The target was an ArsR/SmtB family transcription factor from an unclassified Roseibium. The site of interest was a patch where two helices and their connecting loop lay beside a stretch of strand.

Target sequence: MDRAFHALGDGTRREIISMLARSGAQSANQLRAPFNVAQPTISKHLKVLETAGLVRREVAGRVHLFHLETAPLQQAEDWIASHRSFWEGTLRRLDQFVGATDPEDGTS

The binder was a nanobody (VHH) of 116 residues, which began as: QVQLVESGGGLVRTGGSLRLSCAASGSDLSDALFKWYRQAPGLQREWIATILNNDYLKYASSVEGRFTGSRENEETVYLYLNNLEPEDTAVYYCEVSLEDSPDTYWGQGTQVTVSS

Predicted structure:
Amino acid sequence: MDRAFHALGDGTRREIISMLARSGAQSANQLRAPFNVAQPTISKHLKVLETAGLVRREVAGRVHLFHLETAPLQQAEDWIASHRSFWEGTLRRLDQFVGATDPEDGTS
Amino acid sequence: QVQLVESGGGLVRTGGSLRLSCAASGSDLSDALFKWYRQAPGLQREWIATILNNDYLKYASSVEGRFTGSRENEETVYLYLNNLEPEDTAVYYCEVSLEDSPDTYWGQGTQVTVSS
């Protein structure tokens, strides 16, 4: 979890994830090509993503194909969703409480 | 190790054309990514073109429409410079990136001089 949130904190790494999500597996040079930096910074970003479990490397000879891994993203989504669901549940309980009647239901 | 040699530079008049070449050797260069940069006197190095293959070619806005890149084979790319202006005067460099290495490789550069 912590590594996934750290990895998602960088705009370049989010763009790499978006590329993989749109296009499927891509090689290192396919991922480098859209970026106009003269330095090999994409390799560092891929390492951070791989360490976080967000990408998986497939070695096919000299070519390294990078695949998006969705399990850590699902875990992060589930955490976010559970907190939203808690808040929505609180609002529904308040709504039920406001809609509750009445003195005639006071038995024992 | 990859070795790069840029060539094709020279002196031309405004409106002239040149073809630069970048020849790489010393490793398997299938799927290598090539980029062209230039550096004018007193300025920082400027990205001008990216060549992955003949279906993926990108250019800086400053040269788009005038410069065209191509990949001849695994080891050689060209940059065709058309309608040259004095502002295009610079040393032109080729950069290569390999799939299985975080390193990039550069050549010595080739001088392009455009006279008015």

Numbering runs sequentially along each chain, without an antibody scheme. On the target, one helix carried Ala28, Asn29, Gln30, Arg32 and Ala33, with Ser27 just before it. A loop from Pro34 to Ala38 led to the second helix, with Gln39, Pro40 and Ser43, while Arg62 sat in a loop ahead of the strand residues Val63 and His64. All structures and effects on binding described here were computed rather than measured.

The first variant changed the binder's Lys58 to Thr in CDR2 and Ser101 to Thr in CDR3. Neither old residue had assignable contacts, because the starting design could not be placed reliably on the target. The pair was predicted to be deleterious. Placement remained uncertain, so no contact explained the loss, and the starting design remained the incumbent, the best design so far.

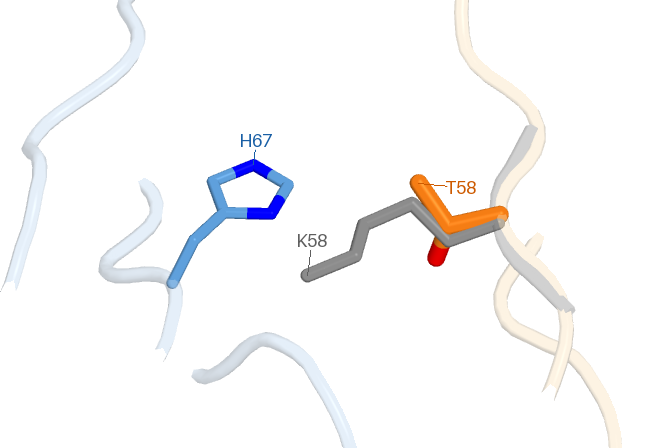
Lys58 to Thr near target His67, with the old binder laid onto the new pose; close-ups show old side chains in gray, new ones in orange and target residues in blue. In every panel, a dashed line is a polar contact in that particular model; only those that persist from model to model count as bonds in the text.

Next, Glu99 to Lys reversed a charge in CDR3, at a position with no defined partners in the starting design. This too was predicted to be deleterious. No dependable binding mode emerged, leaving only the tentative inference that a positive charge was unwelcome there.

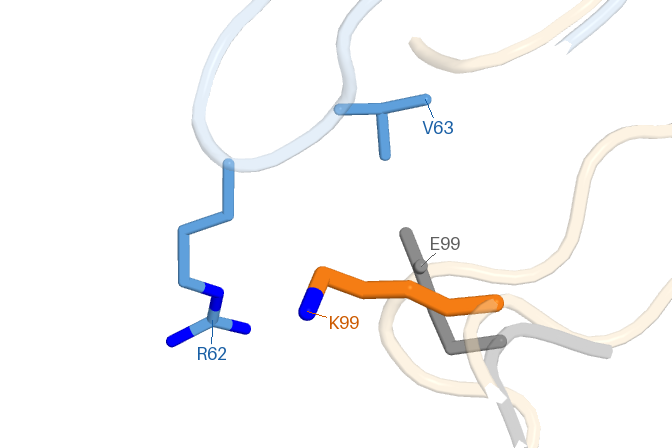
Glu99 to Lys near target Arg62 and Val63, with the old binder laid onto the new pose.

Ser97 to Gly removed a small CDR3 side chain whose contacts were likewise unknown. The mutation was predicted to be beneficial, and the variant became the incumbent. The nanobody now adopted a defined position, with Gly97 just grazing the target's Asn29 and Arg32. Glycine probably either made room for a close approach to the helix or allowed a backbone turn that serine disfavored.

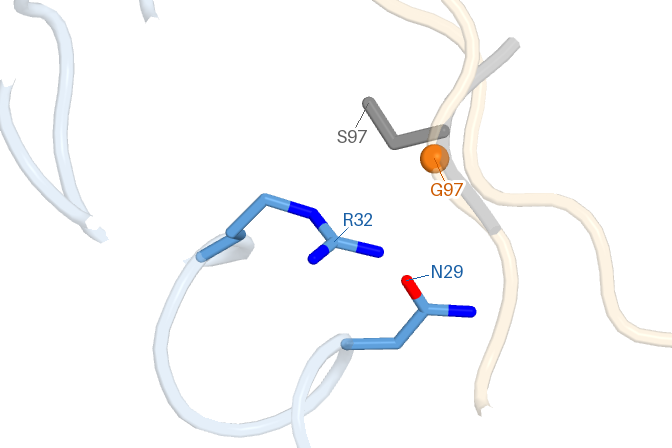
Ser97 to Gly beside target Asn29 and Arg32.

Leu33 to Ser in CDR1 was then combined with Leu98 to Tyr in CDR3. Leu33 had rested against the target's Asn29, Arg32 and Ala33, and the backbone of Leu98 had hydrogen-bonded to Arg32. The predicted effect was strongly deleterious, and the binder lost its defined position. Serine may have uncovered the helix face, or tyrosine may have crowded the loop, but the two effects could not be separated.

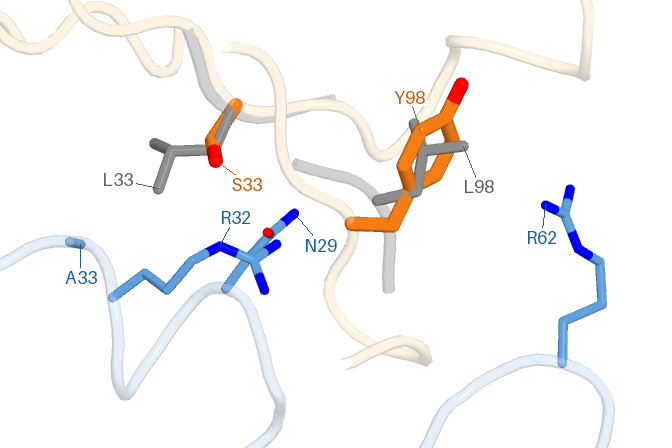
Leu33 to Ser and Leu98 to Tyr, laid onto the earlier pose, with target Asn29, Arg32, Ala33 and Arg62.

Another variant replaced two acidic residues, through Asp28 to Met in CDR1 and Glu99 to Gln. Asp28 had formed a salt bridge with the target's Arg62. Glu99 had hydrogen-bonded to the target's Ser27 and the backbone of Ala28 and Asn29, lain against Asn29 and Val63, and paired its main chain with that of His64. Together the mutations were predicted to be deleterious. No reliable complex resulted, plausibly because both carboxylates had been serving partners that favor negative charge.

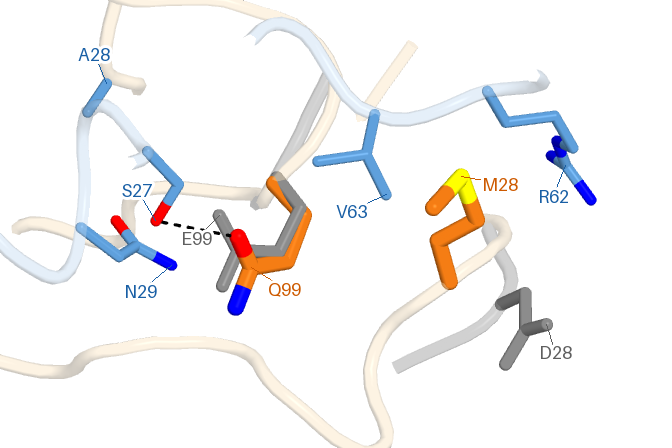
Glu99 to Gln and Asp28 to Met, with target Ser27, Ala28, Asn29, Arg62 and Val63.

Asp100 to Ser altered a CDR3 residue that had bonded to the target's His64 through its backbone. It was predicted to be neutral and was not kept. Serine preserved that bond and leaned on Arg62, while the binder's Arg45 met the target's Ala38. A main-chain contact can survive a side-chain swap, which probably accounted for the tolerance.

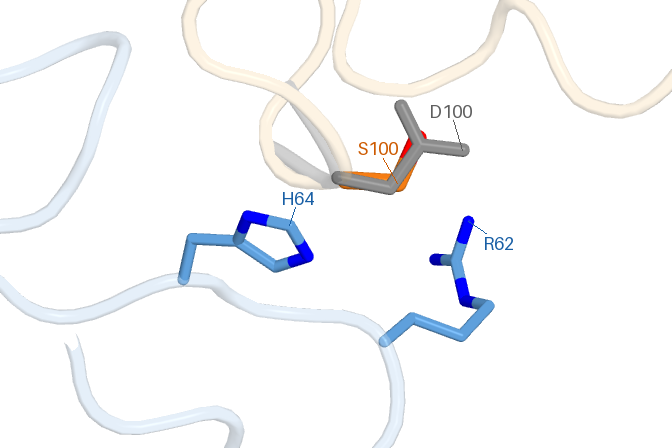
Asp100 to Ser beside target Arg62 and His64.

In CDR1, Asp31 to Gln changed a residue whose backbone had bonded to the target's Asn29. The prediction was again neutral, and the incumbent stood. That bond persisted, and the binder's Leu33 and Lys35 gained contacts with the target's Gln39 and Val37, respectively. However, Glu99 and Asp100 lost their bonds to His64, and Glu99 left Val63, so gains on one side may have offset losses on the other.

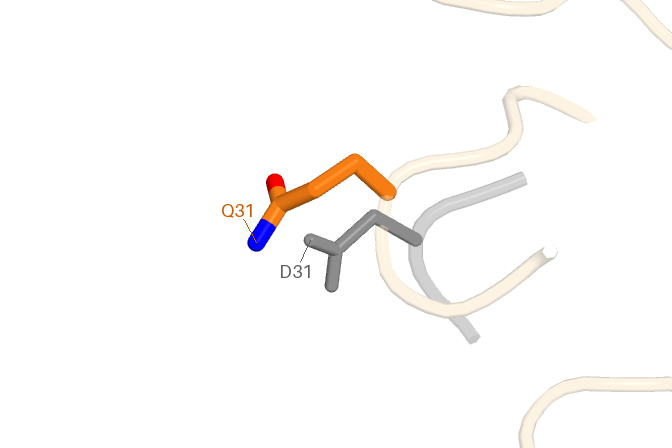
Asp31 to Gln, with no target residue close enough to be drawn.

Glu99 to Ser shortened and neutralized the side chain that had reached the target's Ser27, Ala28, Asn29 and Val63. This mutation was predicted to be deleterious, and the complex became ill defined. The first turn of a helix exposes backbone NH groups that suit a carboxylate, and a short, uncharged hydroxyl was probably a poor substitute.

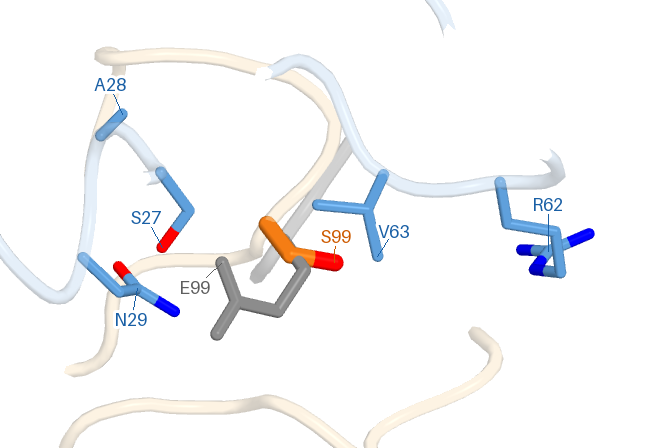
Glu99 to Ser, with target Ser27, Ala28, Asn29, Arg62 and Val63.

Leu98 to Ala trimmed a CDR3 residue whose only steady contact had been its backbone bond to the target's Arg32. A deleterious effect was predicted, with no trustworthy placement. The contacts did not explain this, since alanine offers the same backbone. The leucine side chain may have supported the shape of the loop.

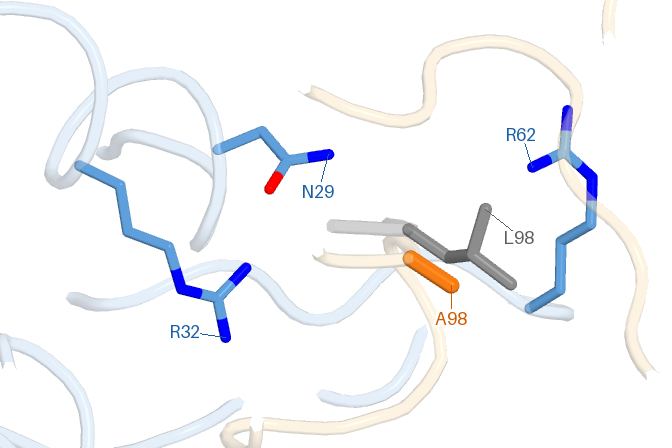
Leu98 to Ala near target Asn29, Arg32 and Arg62.

Two conservative CDR3 mutations came together in Glu99 to Asp and Ser101 to Thr. Glu99 had spanned the helix start and the strand, while the backbone of Ser101 had bonded to the target's Arg32. The combination was predicted to be neutral and was set aside. Asp99 bonded to Ser27 and the backbone of Ala28, Asn29 and His64, and Thr101 kept the Arg32 bond. The binder gained contacts with the target's Arg62, Ala33 and Pro34, but its Asp100 left His64 and its Pro102 left Ser43 and Phe66, perhaps an even trade.

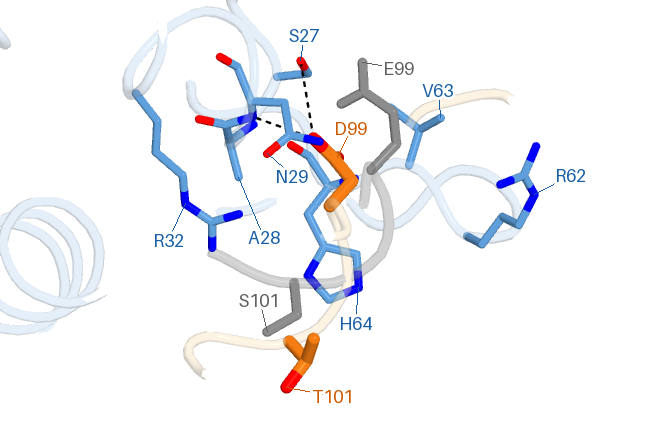
Glu99 to Asp and Ser101 to Thr, with target Ser27 to Asn29, Arg32 and Arg62 to His64.

Leu98 to Asp put a charge on the residue whose main chain had engaged the target's Arg32. It was predicted to be strongly deleterious, and no credible binding mode remained. Nearby arginine was evidently not enough to make an acid welcome. As with alanine, the loss of hydrophobic bulk may have unsettled CDR3, with a further cost if the charge was partly buried.

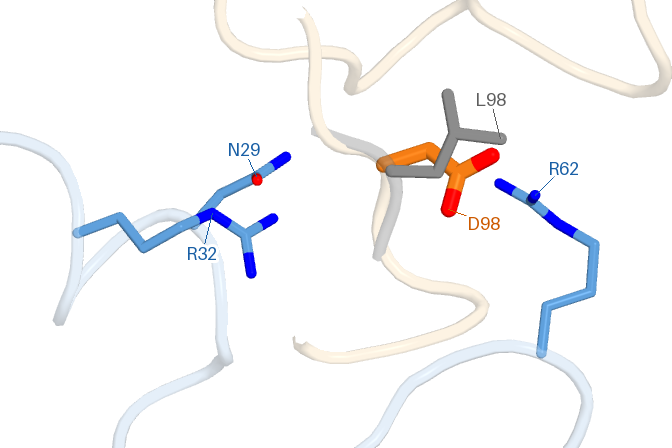
Leu98 to Asp near target Asn29, Arg32 and Arg62.

Glu99 to Asp was also tried alone, shortening by one carbon the side chain that had bonded to the target's Ser27, Ala28 and Asn29. Predicted to be beneficial, it joined Gly97 in the incumbent. Asp99 kept those bonds, bonded to the His64 backbone and nestled against Ala28, Asn29 and Val63. The binder's Asp28 settled against Arg62 and its Leu33 reached Gln39, although Asp100 and Pro102 lost contacts. The shorter acid probably fitted the helix start more snugly while keeping the charge that lysine, glutamine and serine lacked. The comparison also suggested that Thr101 had cancelled this gain in the earlier pair.

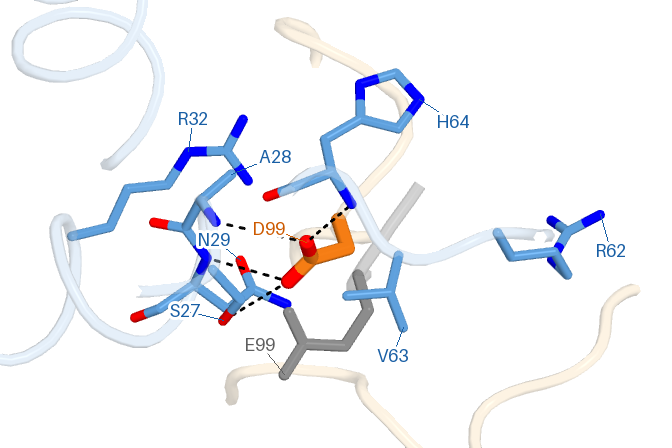
Glu99 to Asp, with target Ser27 to Asn29, Arg32 and Arg62 to His64.

Leu33 to Phe enlarged the CDR1 residue that now covered the target's Asn29, Arg32, Ala33 and Gln39 and made a backbone bond to Gln39. The prediction was strongly deleterious. The binder could no longer be positioned with confidence, suggesting that a rigid ring did not fit where leucine had, despite being hydrophobic.

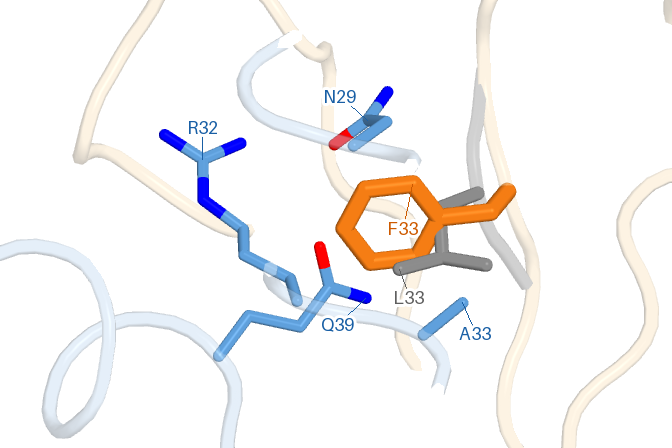
Leu33 to Phe, laid onto the earlier pose, with target Asn29, Arg32, Ala33 and Gln39.

The next variant paired Asp28 to Glu in CDR1 with Glu95 to Lys in CDR3. Asp28 had lain against the target's Arg62, and Glu95 had touched Gln39 and bonded to its backbone. The pair was predicted to be beneficial, and both mutations were carried forward. Glu28 stayed against Arg62, whereas Lys95 found no lasting partner. The binder gained contacts with the target's Val63, Gln30 and Arg32, while its Leu33 released Gln39 and its Lys35 released Val37. A shift toward the first helix and the strand may have helped, but neither mutation could be credited alone.

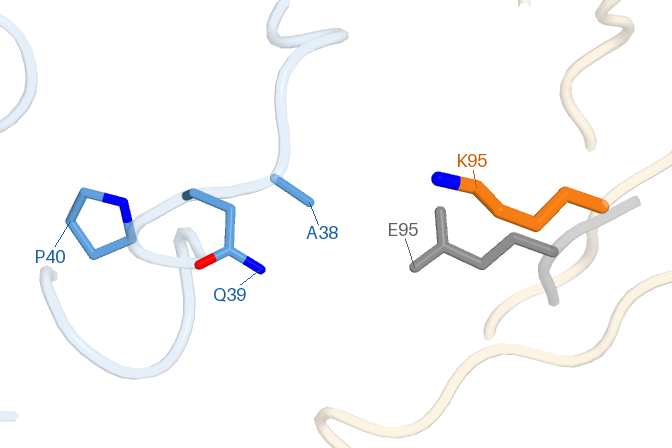
Glu95 to Lys near target Ala38, Gln39 and Pro40.

Leu33 to Val was tested with Tyr56 to Arg in CDR2. Both old residues had contacted the target's Ala33, and Leu33 had also covered Asn29 and Arg32. This variant was predicted to be strongly deleterious, and its placement was unresolved. Valine may have been too short to cover the helix, and arginine may have been ill suited to a small nonpolar patch, though either could have dominated.

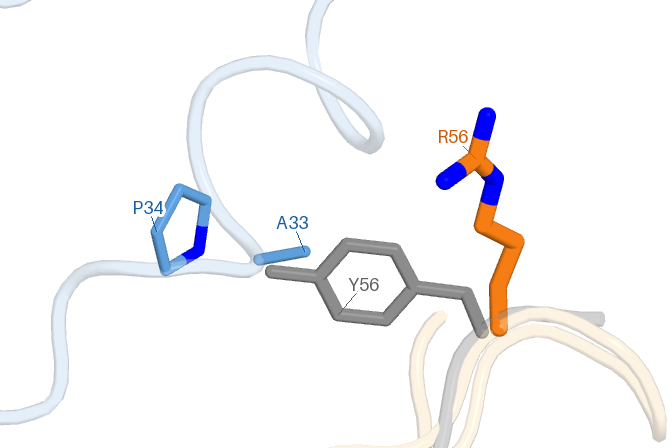
Tyr56 to Arg, laid onto the earlier pose, with target Ala33 and Pro34.

Lys95 to Glu, a return to the original residue, came with Thr104 to Ser. Neither old CDR3 residue had kept a steady hold on the target. A beneficial effect was predicted, making this variant the incumbent. Glu95 lay against the target's Ala38 and bonded to the Gln39 backbone, while Ser104 only brushed Gln39 and Pro40. The binder's Lys35 and framework Tyr37 gained bonds to the target loop's backbone, although Asp31 left Val63 and Asp99 left Arg32. Closer engagement of that loop was a likely reason, with each mutation's share unknown.

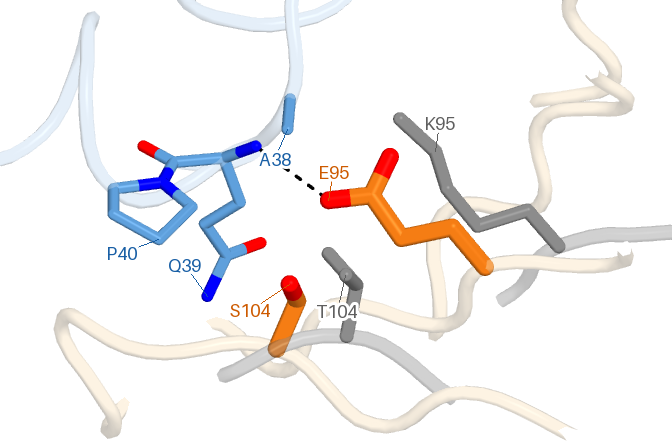
Lys95 to Glu and Thr104 to Ser near target Ala38, Gln39 and Pro40.

Leu98 to Gln and Ser104 to Gln placed two amides in CDR3. The Leu98 backbone had bonded to the target's Arg32 and Gln39, and Ser104 had skimmed Gln39 and Pro40. The result was predicted to be strongly deleterious. Gln98 retained only the Arg32 bond, and Gln104 had no stable contact. Despite gains at Val63 and Arg32, the binder's Tyr37 and Glu95 lost Ala38, and its Pro102 lost Ser43. This fitted a role for leucine in shaping CDR3, although Gln104 may also have contributed.

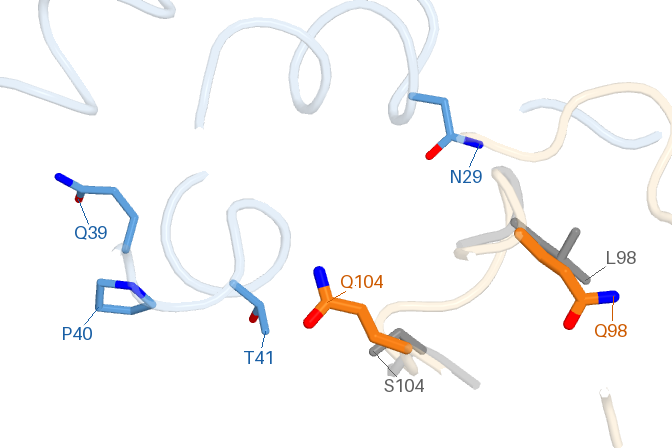
Leu98 to Gln and Ser104 to Gln, with target Asn29, Gln39, Pro40 and Thr41.

Glu28 to Pro replaced the CDR1 acid that had rested on the target's Arg62. The mutation was predicted to be neutral, so the incumbent was retained. Proline made the same kind of contact, implying that charge at this position mattered little in this background.

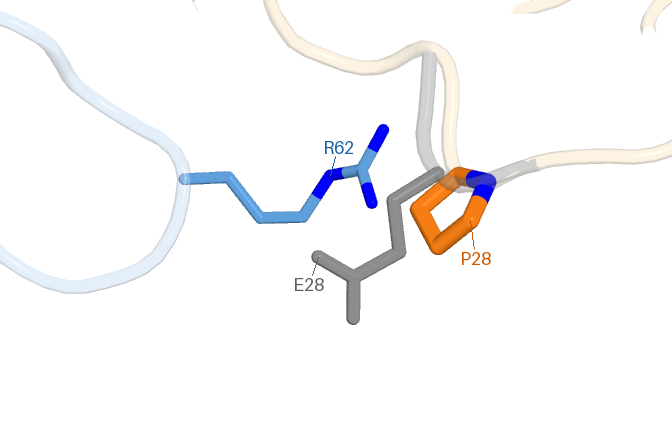
Glu28 to Pro beside target Arg62.

The best design overall carried Asp28 to Glu, Ser97 to Gly, Glu99 to Asp and Thr104 to Ser. It was predicted to be a far better binder than the starting design, with moderate confidence in its modelled interface.

Final sequence: QVQLVESGGGLVRTGGSLRLSCAASGSELSDALFKWYRQAPGLQREWIATILNNDYLKYASSVEGRFTGSRENEETVYLYLNNLEPEDTAVYYCEVGLDDSPDSYWGQGTQVTVSS

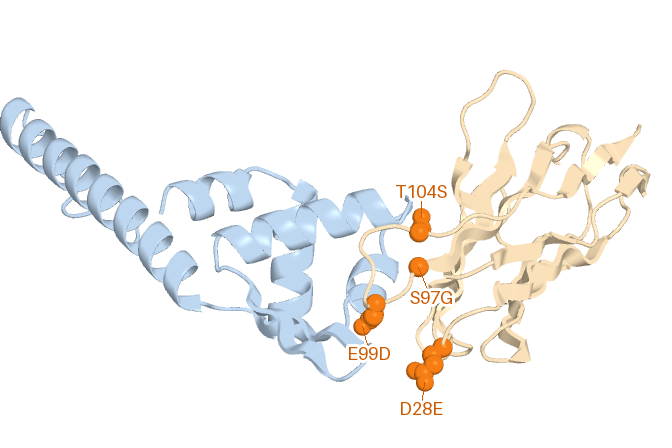
The whole final complex, with the target in pale blue, the binder in pale orange and side chains that differ from the start as orange spheres.

Taken together, the predictions favored a CDR3 fitted closely to the target helix bearing Asn29 and Arg32. The clearest preferences were glycine at binder position 97, leucine at 98 and an acid at 99, preferably aspartate, facing the exposed backbone at the helix start. In CDR1 they favored leucine at 33 against the helix face, with Thr50 and Tyr56 of CDR2 also covering the target's Ala33. The binder's Lys35, Tyr37, Lys58 and Glu95 supplied hydrogen bonds to the target backbone between Arg32 and Gln39, while Trp47 and Trp106 lay against Asn36 and Ala38, though none of these was tested alone. Binder positions 28, 31 and 100 each tolerated an uncharged replacement.

The predictions disfavored removing or reversing the charge at 99, putting a small or acidic residue at 98, and placing phenylalanine at 33. Every other replacement of either leucine also fared badly, though only in paired mutations, and serine appeared preferable to threonine at 101.